# A nanobody against 40S ribosomal protein S24: design review

The nanobody covers a surface of 40S ribosomal protein S24 made largely of strands and loops, including the C-terminal stretch of the modelled chain, with a few helical residues alongside. The target is an animal protein of the small ribosomal subunit, and the sequence here may represent only one domain of it.

Target sequence: MADGTATIRTRKFLTNRLLQRKQMVVDVLHPGRPNVSKAEIREKLAKVYKTTADVIFCFGFKTAYGGGRSTGFALIYDSLDFAKKFETKVSLNQTWSL

Starting nanobody: QVQLQESGGGLVQAGGSLRLSCAASGSISSFSFIGWYRQAPGKEREFVAAIILGSILLYADSVKGRFTISRDNAKNTVYLQMNSLKPEDTAVYYCAVESYSDPDEIYWGQGTQVTVSS

In silico complex, binder last:
């Protein structure tokens, strides 16, 4: 299908140097499509941030009333080694404000 | 399929507190995202708070410092402690989850009404 090209935009961007990751709100514009998979979103973010999808984690995507737009959250780690370290959950209550 | 049931809503005076609970049919340790959203009449459902990857706590700016998300794995329950409530917090509150094993599927509860009077 040629239609359904999805465009991403990031906002509320935060570089967390202590946890060596980027944290962001992701908006996805997908007119003519009911949703966009997390796999596609990760690949698009990988291109924008010049990295690979395996260090990108997406959560909580919700499509807006009326469709065609979705908003969610993403983490992009500096490397897979850092992602693995923080996946072991070294501490509780790591707080992030939007 | 995951089933969620919120409870703990009600009527409270401004400045008061409530604790919302979300009971899950599955093990909450299997969820990569556990969140609270709210929807006021005539508005879109908006994000309130979440636990990401079991350890990252995320709050909307409007509730940070007043609301605390937590969980109790033994009771298979997620909580939202709401302090210093304001009339602007009046809404139906929904819990939502995503599992590690089905990452493109989000499951919602039925919601619980919170009304904050001035």
């Amino acid at each position: 299908m040629a239609d359904g090209t999805a465009t991403i935009r990031t906002r509320k961007f935060l570089t967390n140097r202590l946890l060596q990751r980027k944290q962001m709100v992701v908006d996805v514009l997908h007119p003519g499509r009911p949703n966009v998979s997390k796999a596609e979103i990760r690949e698009k973010l990988a291109k924008v941030y010049k990295t690979t999808a395996d260090v990108i984690f997406c959560f909580g995507f919700k499509t807006a009333y009326g469709g065609g737009r979705s908003t969610g959250f993403a983490l992009i780690y500096d490397s897979l080694d850092f992602a693995k370290k923080f996946e072991t959950k070294v501490s509780l209550n790591q707080t992030w404000s939007l | 399929q995951v089933q969620l049931q919120e409870s703990g809503g009600g009527l409270v005076q401004a400045g008061g507190s409530l604790r919302l609970s979300c009971a899950a049919s599955g093990s909450i340790s299997s969820f990569s995202f556990i969140g609270w959203y709210r929807q006021a009449p005539g508005k879109e459902r908006e994000f309130v708070a979440a636990i990401i990857l079991g350890s990252i706590l995320l709050y909307a700016d409007s509730v940070k410092g007043r609301f605390t998300i937590s969980r109790d794995n033994a009771k298979n329950t997620v909580y939202l402690q709401m302090n210093s409530l304001k009339p602007e917090d009046t809404a139906v509150y929904y819990c939502a989850v995503e599992s590690y094993s089905d990452p493109d599927e989000i499951y919602w509860g039925q919601g619980t009404q919170v009304t904050v009077s001035s």

Every structure and binding outcome described here comes from calculation, and none from experiment. Residues are numbered sequentially along each chain, not by an antibody scheme. Each variant is made from the working design, the best so far, and is compared with it.

## 1. D102N

D102N, in CDR3, is predicted to leave binding about the same. Neither the aspartate nor the asparagine makes a lasting contact with the target, so the charge here appears to matter little. Elsewhere, binder Leu57 loses its contact with target Asn93 at no evident cost. The starting nanobody remains the working design.

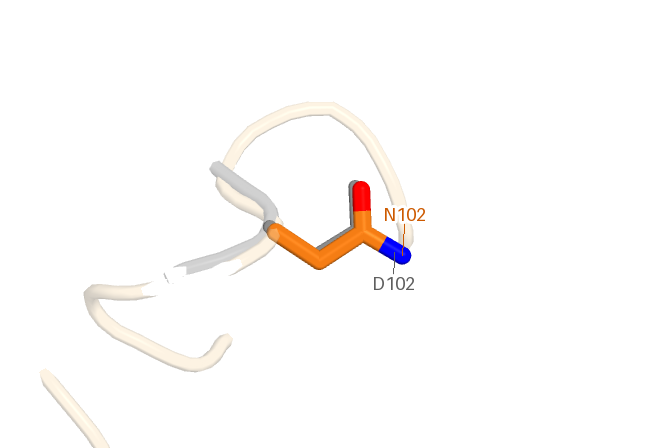
D102N with the old binder laid onto the new pose, the old side chain in gray and the new in orange; target residues, blue in close-ups, are too distant to be drawn. Dashes in these pictures mark polar contacts in a single prediction; the description keeps to bonds found in a majority of the models.

## 2. L57K

The CDR2 mutation L57K is predicted to be tolerated, but brings no gain and is not kept. Binder Leu57 rests against target Asn93, and its backbone hydrogen-bonds to the backbones of target Gln94 and Trp96. Lysine holds no steady contact. The contacts do not explain why this loss costs so little.

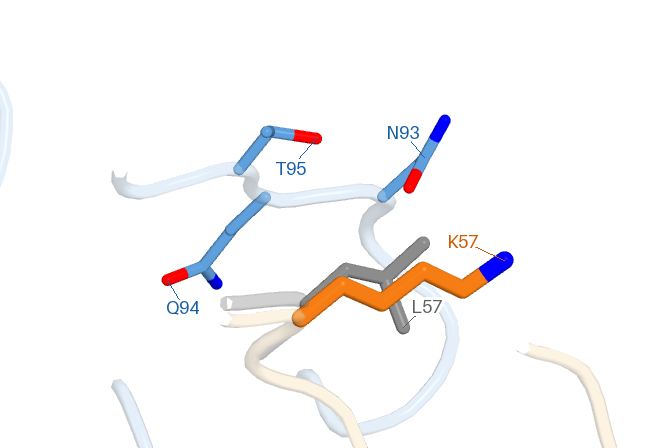
L57K beside target Asn93, Gln94 and Thr95.

## 3. E98Q

E98Q, in CDR3, is predicted to impair binding and is dropped. Binder Glu98 forms a salt bridge with target Lys38 and a hydrogen bond to the backbone of target Gly60. With glutamine, the nanobody cannot be placed reliably. Since glutamine has nearly the same shape but is neutral, the missing negative charge is the likely cause.

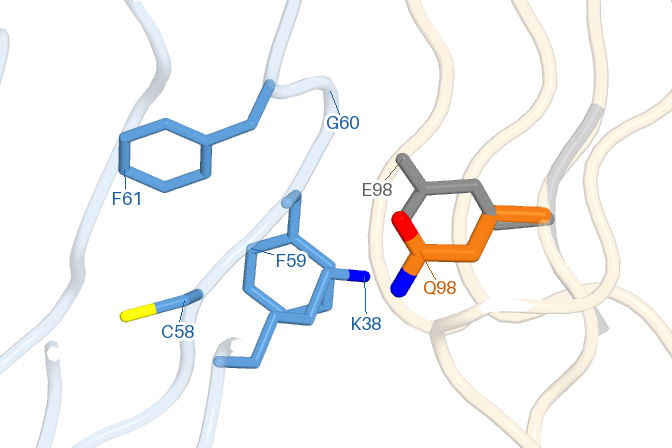
E98Q laid onto the earlier design's pose, with target Lys38, Gly60 and their neighbors.

## 4. G54S

The calculation is indifferent to G54S in CDR2, and the working design stands. Neither glycine nor serine engages the target steadily, which suggests there is room for a small side chain but nothing for it to gain. A contact between binder Glu44 and target Tyr65 disappears without apparent penalty.

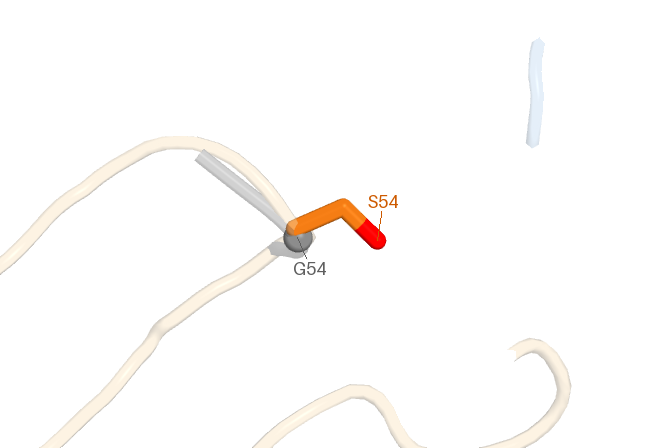
G54S with the old binder laid onto the new pose and no target residue near enough to draw.

## 5. F33I

With F33I in CDR1, the nanobody is predicted to bind far worse. Binder Phe33 lies against target Phe59, Gly60 and Phe73, whereas the variant has no dependable pose. Isoleucine is also hydrophobic, but its shorter, branched side chain probably cannot replace a broad ring on this aromatic patch.

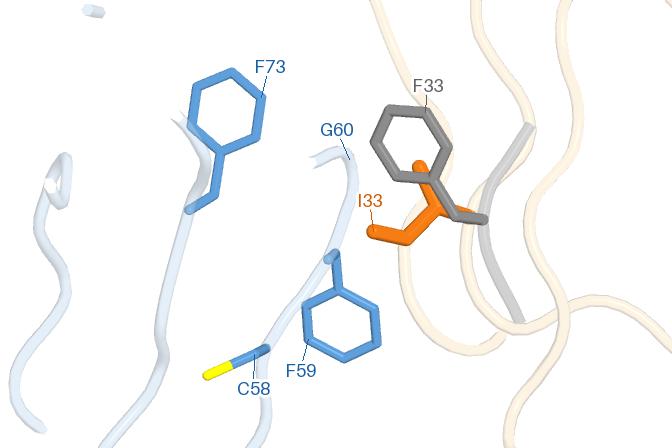
F33I laid onto the earlier design's pose, with target Cys58, Phe59, Gly60 and Phe73.

## 6. F33D

F33D is strongly disfavored by the calculation. It removes the ring that meets target Phe59 and Phe73, and no credible arrangement of the complex emerges. A short, charged side chain is costly to bury against nonpolar rings, which may add to the loss of packing. The binder keeps Phe33.

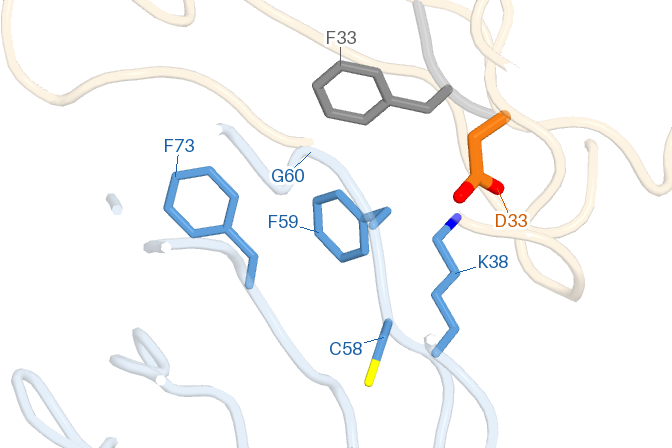
F33D with target Lys38, Cys58, Phe59, Gly60 and Phe73.

## 7. L58N

L58N, in CDR2, makes little difference to predicted binding and is not adopted. Binder Leu58 sits against target Phe73, Trp96 and Leu98, while asparagine retains only Phe73. The pose shifts: binder Phe47 loses target Leu98, and binder Leu57 loses target Asn93 and its backbone bond to target Gln94.

In exchange, binder Ile52 reaches target Phe73, binder Leu53 reaches target Leu75, and the backbone of binder Tyr59 hydrogen-bonds to target Lys12. These gains may offset the losses, so the even result need not mean that the leucine contributes nothing.

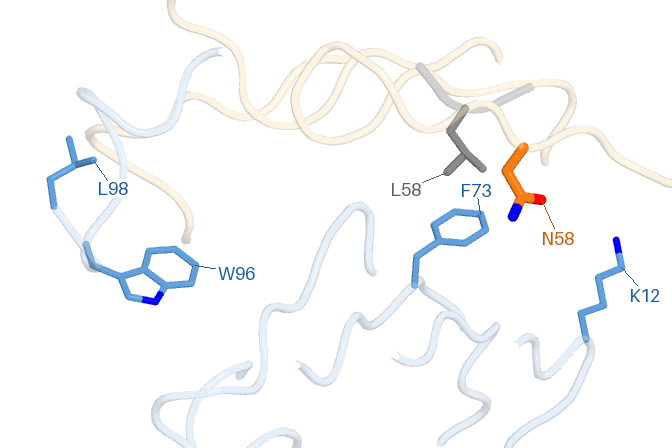
L58N among target Lys12, Phe73, Trp96 and Leu98.

## 8. Y100E

Y100E, in CDR3, is predicted to be neutral, leaving the working design unchanged. Exchanging an aromatic ring for an acid is a large chemical change, but neither side chain stays in contact with the target, which probably accounts for the tolerance.

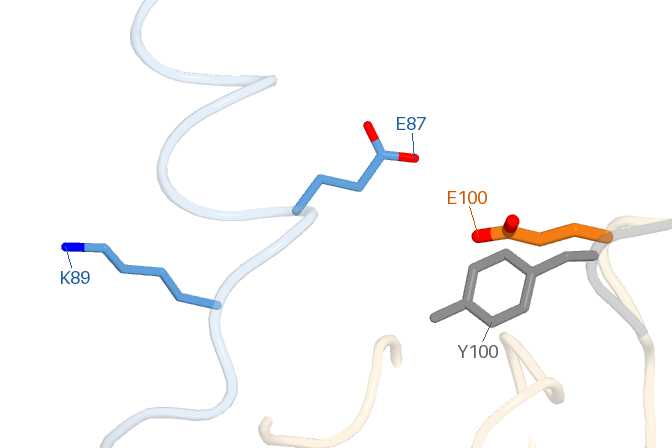
Y100E with target Glu87 and Lys89.

## 9. I106W

The CDR3 mutation I106W is predicted to be damaging and is set aside. Binder Ile106 has no persistent target contact, and the tryptophan variant cannot be positioned with confidence. Lost contacts therefore offer no explanation. The bulky, rigid ring may crowd the interface or disturb the CDR3 loop.

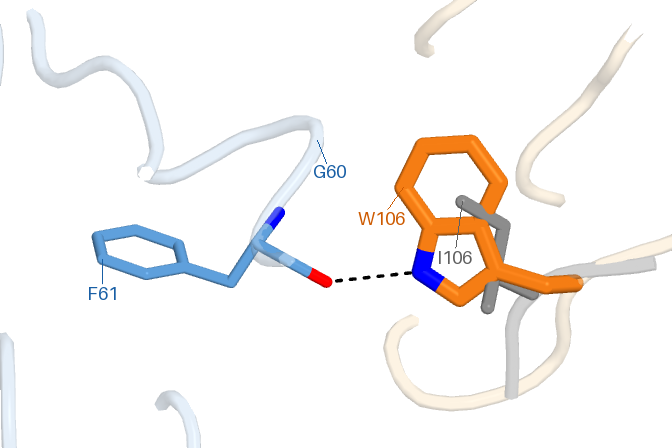
I106W next to target Gly60 and Phe61.

## 10. S32N

The calculation disfavors S32N in CDR1, so it is not carried forward. Serine and asparagine both touch target Phe59, and the only contact lost lies elsewhere, between binder Asp61 and target Leu98. The amide gains no new bond, but the contacts give no clear reason for the decline.

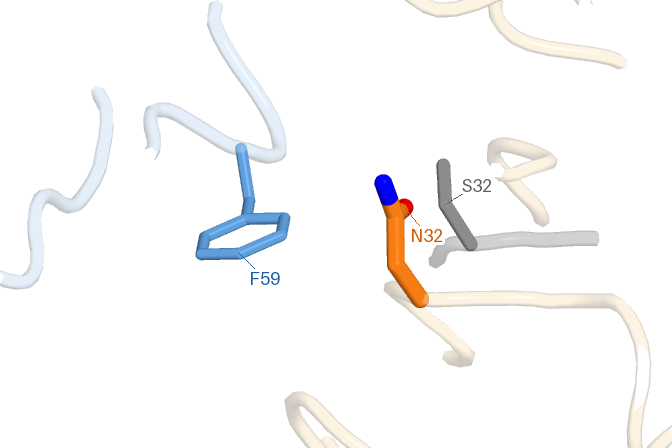
S32N beside target Phe59.

## 11. E98F

E98F is predicted to impair binding severely and is discarded. A phenylalanine side chain can supply neither the salt bridge to target Lys38 nor the hydrogen bond to target Gly60, and the variant's placement is uncertain. A large nonpolar ring seems poorly suited to this polar site.

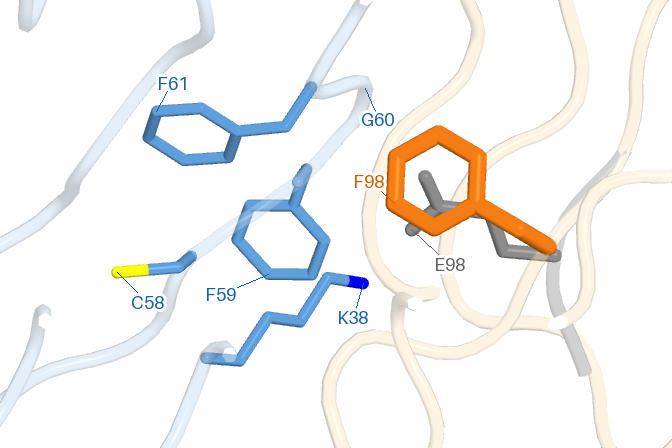
E98F laid onto the earlier design's pose, with target Lys38 and Cys58 through Phe61.

## 12. E98N

The E98N variant is predicted to bind far worse, and the binder keeps Glu98. No trustworthy pose is found. Asparagine lacks the charge that pairs with target Lys38 and is also shorter than glutamate. Because glutamine does less harm, both charge and reach appear to count.

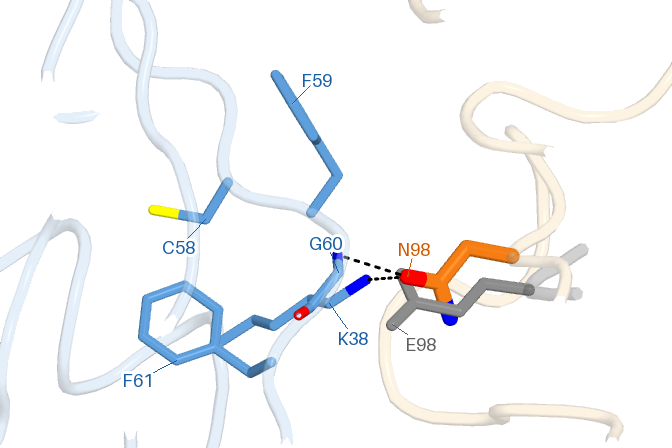
E98N with target Lys38, Cys58, Phe59, Gly60 and Phe61.

## 13. S55R

S55R, in CDR2, is predicted to improve binding and enters the working design. Binder Ser55 only grazes the target stretch from Ser91 to Gln94. Arginine reaches target Phe86 in a helix, and its backbone hydrogen-bonds to the backbone of target Gln94. The longer reach and added backbone pairing plausibly outweigh the losses elsewhere: binder Leu57 leaves target Asn93, and binder Asp61 no longer hydrogen-bonds to target Ser97.

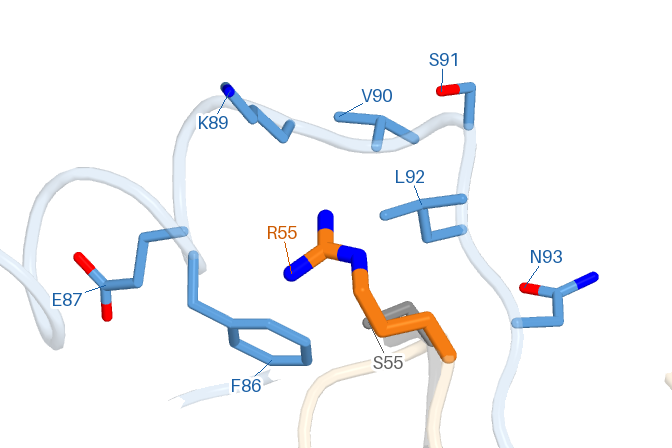
S55R with target Phe86, Glu87 and Lys89 through Asn93.

## 14. S32R

Added to S55R, the CDR1 mutation S32R is favored by the calculation and is kept. In the working design, binder Ser32 only brushes target Phe59. Arginine lies against that ring and hydrogen-bonds to the backbone of target Cys58.

It also brings a positive charge close to target Lys38, while binder Glu44 loses a hydrogen bond to the backbone of target Tyr65 and binder Ile56 parts from target Arg21. The new interactions apparently outweigh these costs. Arginine's length may let it reach a backbone partner that asparagine cannot.

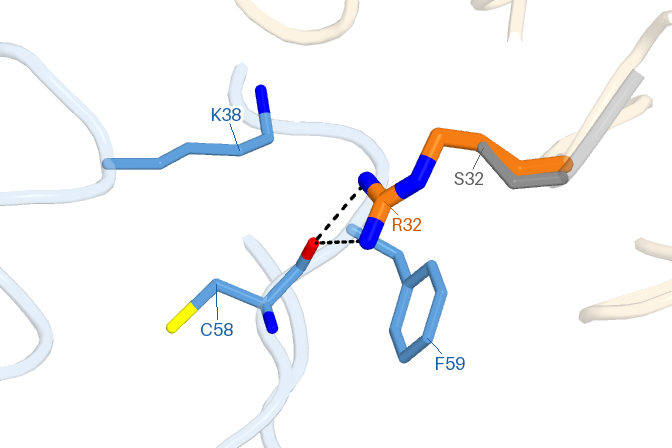
S32R with target Lys38, Cys58 and Phe59.

## 15. L58G

L58G is predicted to be highly damaging and is rejected. Where leucine fits against target Phe73, Trp96 and Leu98, glycine makes only glancing contact with the latter pair. Binder Asp104 also loses target Ser37. New contacts from binder Ile52 to target Trp96, and from binder Ile56 to target Arg21 and Leu75, do not make up the difference.

Asparagine is tolerated here in the starting design, so the trouble probably comes from removing the side chain altogether, which could leave a gap and loosen the backbone.

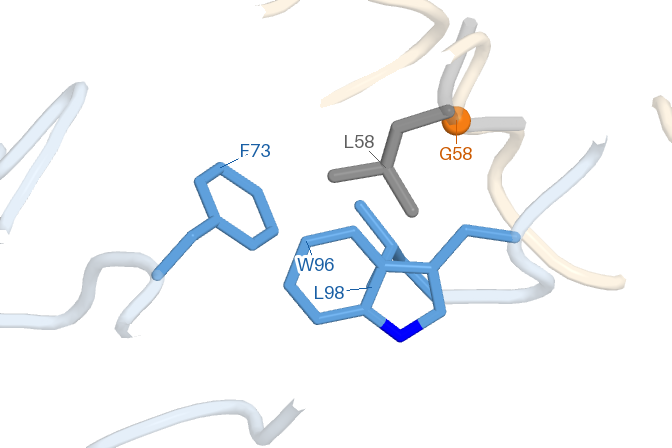
L58G with target Phe73, Trp96 and Leu98.

## 16. L53P

L53P, in CDR2, is predicted to weaken binding greatly, and the leucine stays. Binder Leu53 leans on target Phe59, while the proline variant yields no reliable model of the complex. Proline shortens the hydrophobic reach and restricts the backbone, and either effect could be responsible.

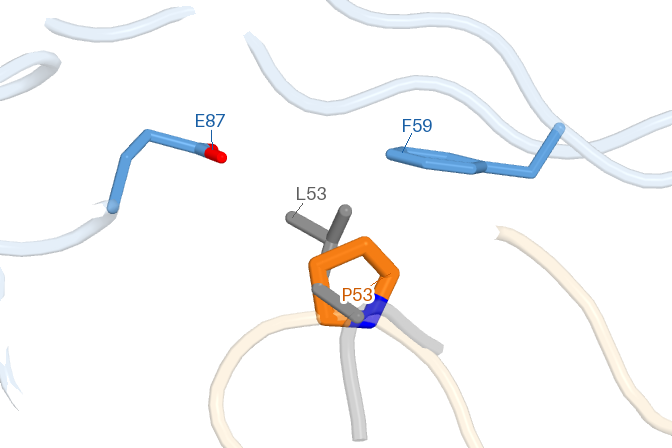
L53P laid onto the earlier design's pose, with target Phe59 and Glu87.

## 17. I106M

I106M is predicted to be advantageous and joins S55R and S32R in the working design. Binder Ile106 makes only marginal contact with target Gly60 and Phe61, whereas methionine settles against Gly60. Glycine leaves the target backbone exposed, and a slender, flexible side chain may reach it in a way that branched isoleucine and bulky tryptophan cannot.

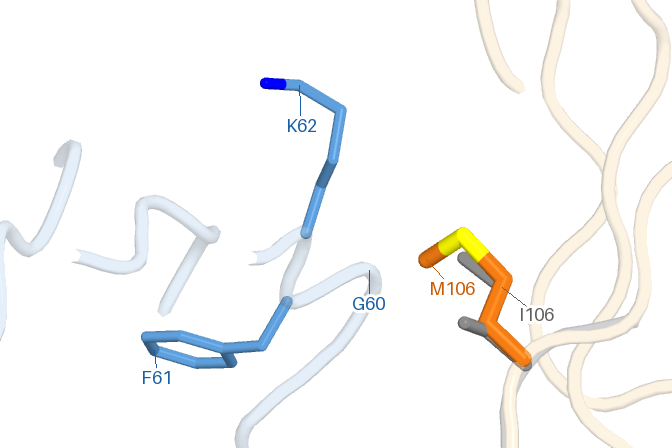
I106M with target Gly60, Phe61 and Lys62.

## The resulting design

The best design is S32R+S55R+I106M. It is predicted to bind far better than the starting nanobody, although confidence in its modelled interface is only moderate.

Final sequence: QVQLQESGGGLVQAGGSLRLSCAASGSISSFRFIGWYRQAPGKEREFVAAIILGRILLYADSVKGRFTISRDNAKNTVYLQMNSLKPEDTAVYYCAVESYSDPDEMYWGQGTQVTVSS

In this model, binder Arg55 hydrogen-bonds to the backbones of target Phe86 and Glu87, rests on target Val90 and keeps its backbone bond to target Gln94. Binder Glu98 retains its earlier partners and also bonds to the backbone of target Phe61.

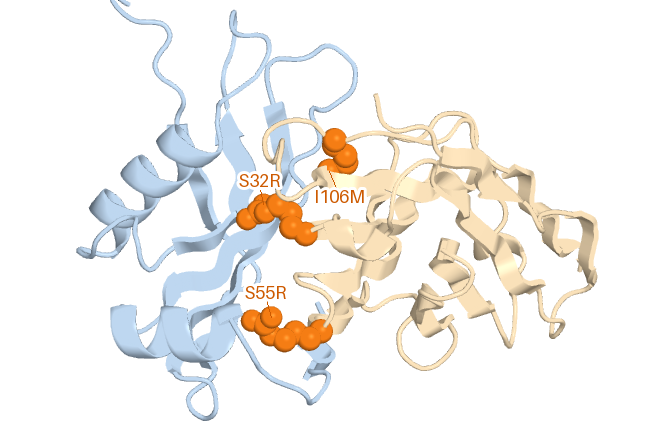
The whole final complex, with the target pale blue, the binder pale orange and the side chains changed by S32R+S55R+I106M as orange spheres.

## What this target wants from a binder

The predictions favor hydrophobic cover for the target's aromatic surface. Binder position 33 is best served by phenylalanine against target Phe59 and Phe73, and position 53 by leucine against target Phe59. Binder position 58 appears to need a side chain facing target Phe73, Trp96 and Leu98, with leucine retained and asparagine tolerated in a shifted pose. Next to this surface, the calculation prefers glutamate at binder position 98, pairing with target Lys38 and the nearby backbone.

Backbone pairing between CDR2 and the target's C-terminal stretch extends the modelled interface, as do binder framework residues Tyr37, Arg45 and Trp108 around target Lys62. The predicted gains come from long, flexible side chains where contact is marginal: arginine at binder positions 32 and 55, and methionine at 106, each reaching the target backbone.

The predictions argue against replacing binder Phe33 with isoleucine or aspartate, and against removing the charge of binder Glu98. They also disfavor glycine at binder position 58, proline at 53, tryptophan at 106 and asparagine at 32. Binder positions 54, 57, 100 and 102 accept the mutations tried, with no predicted benefit.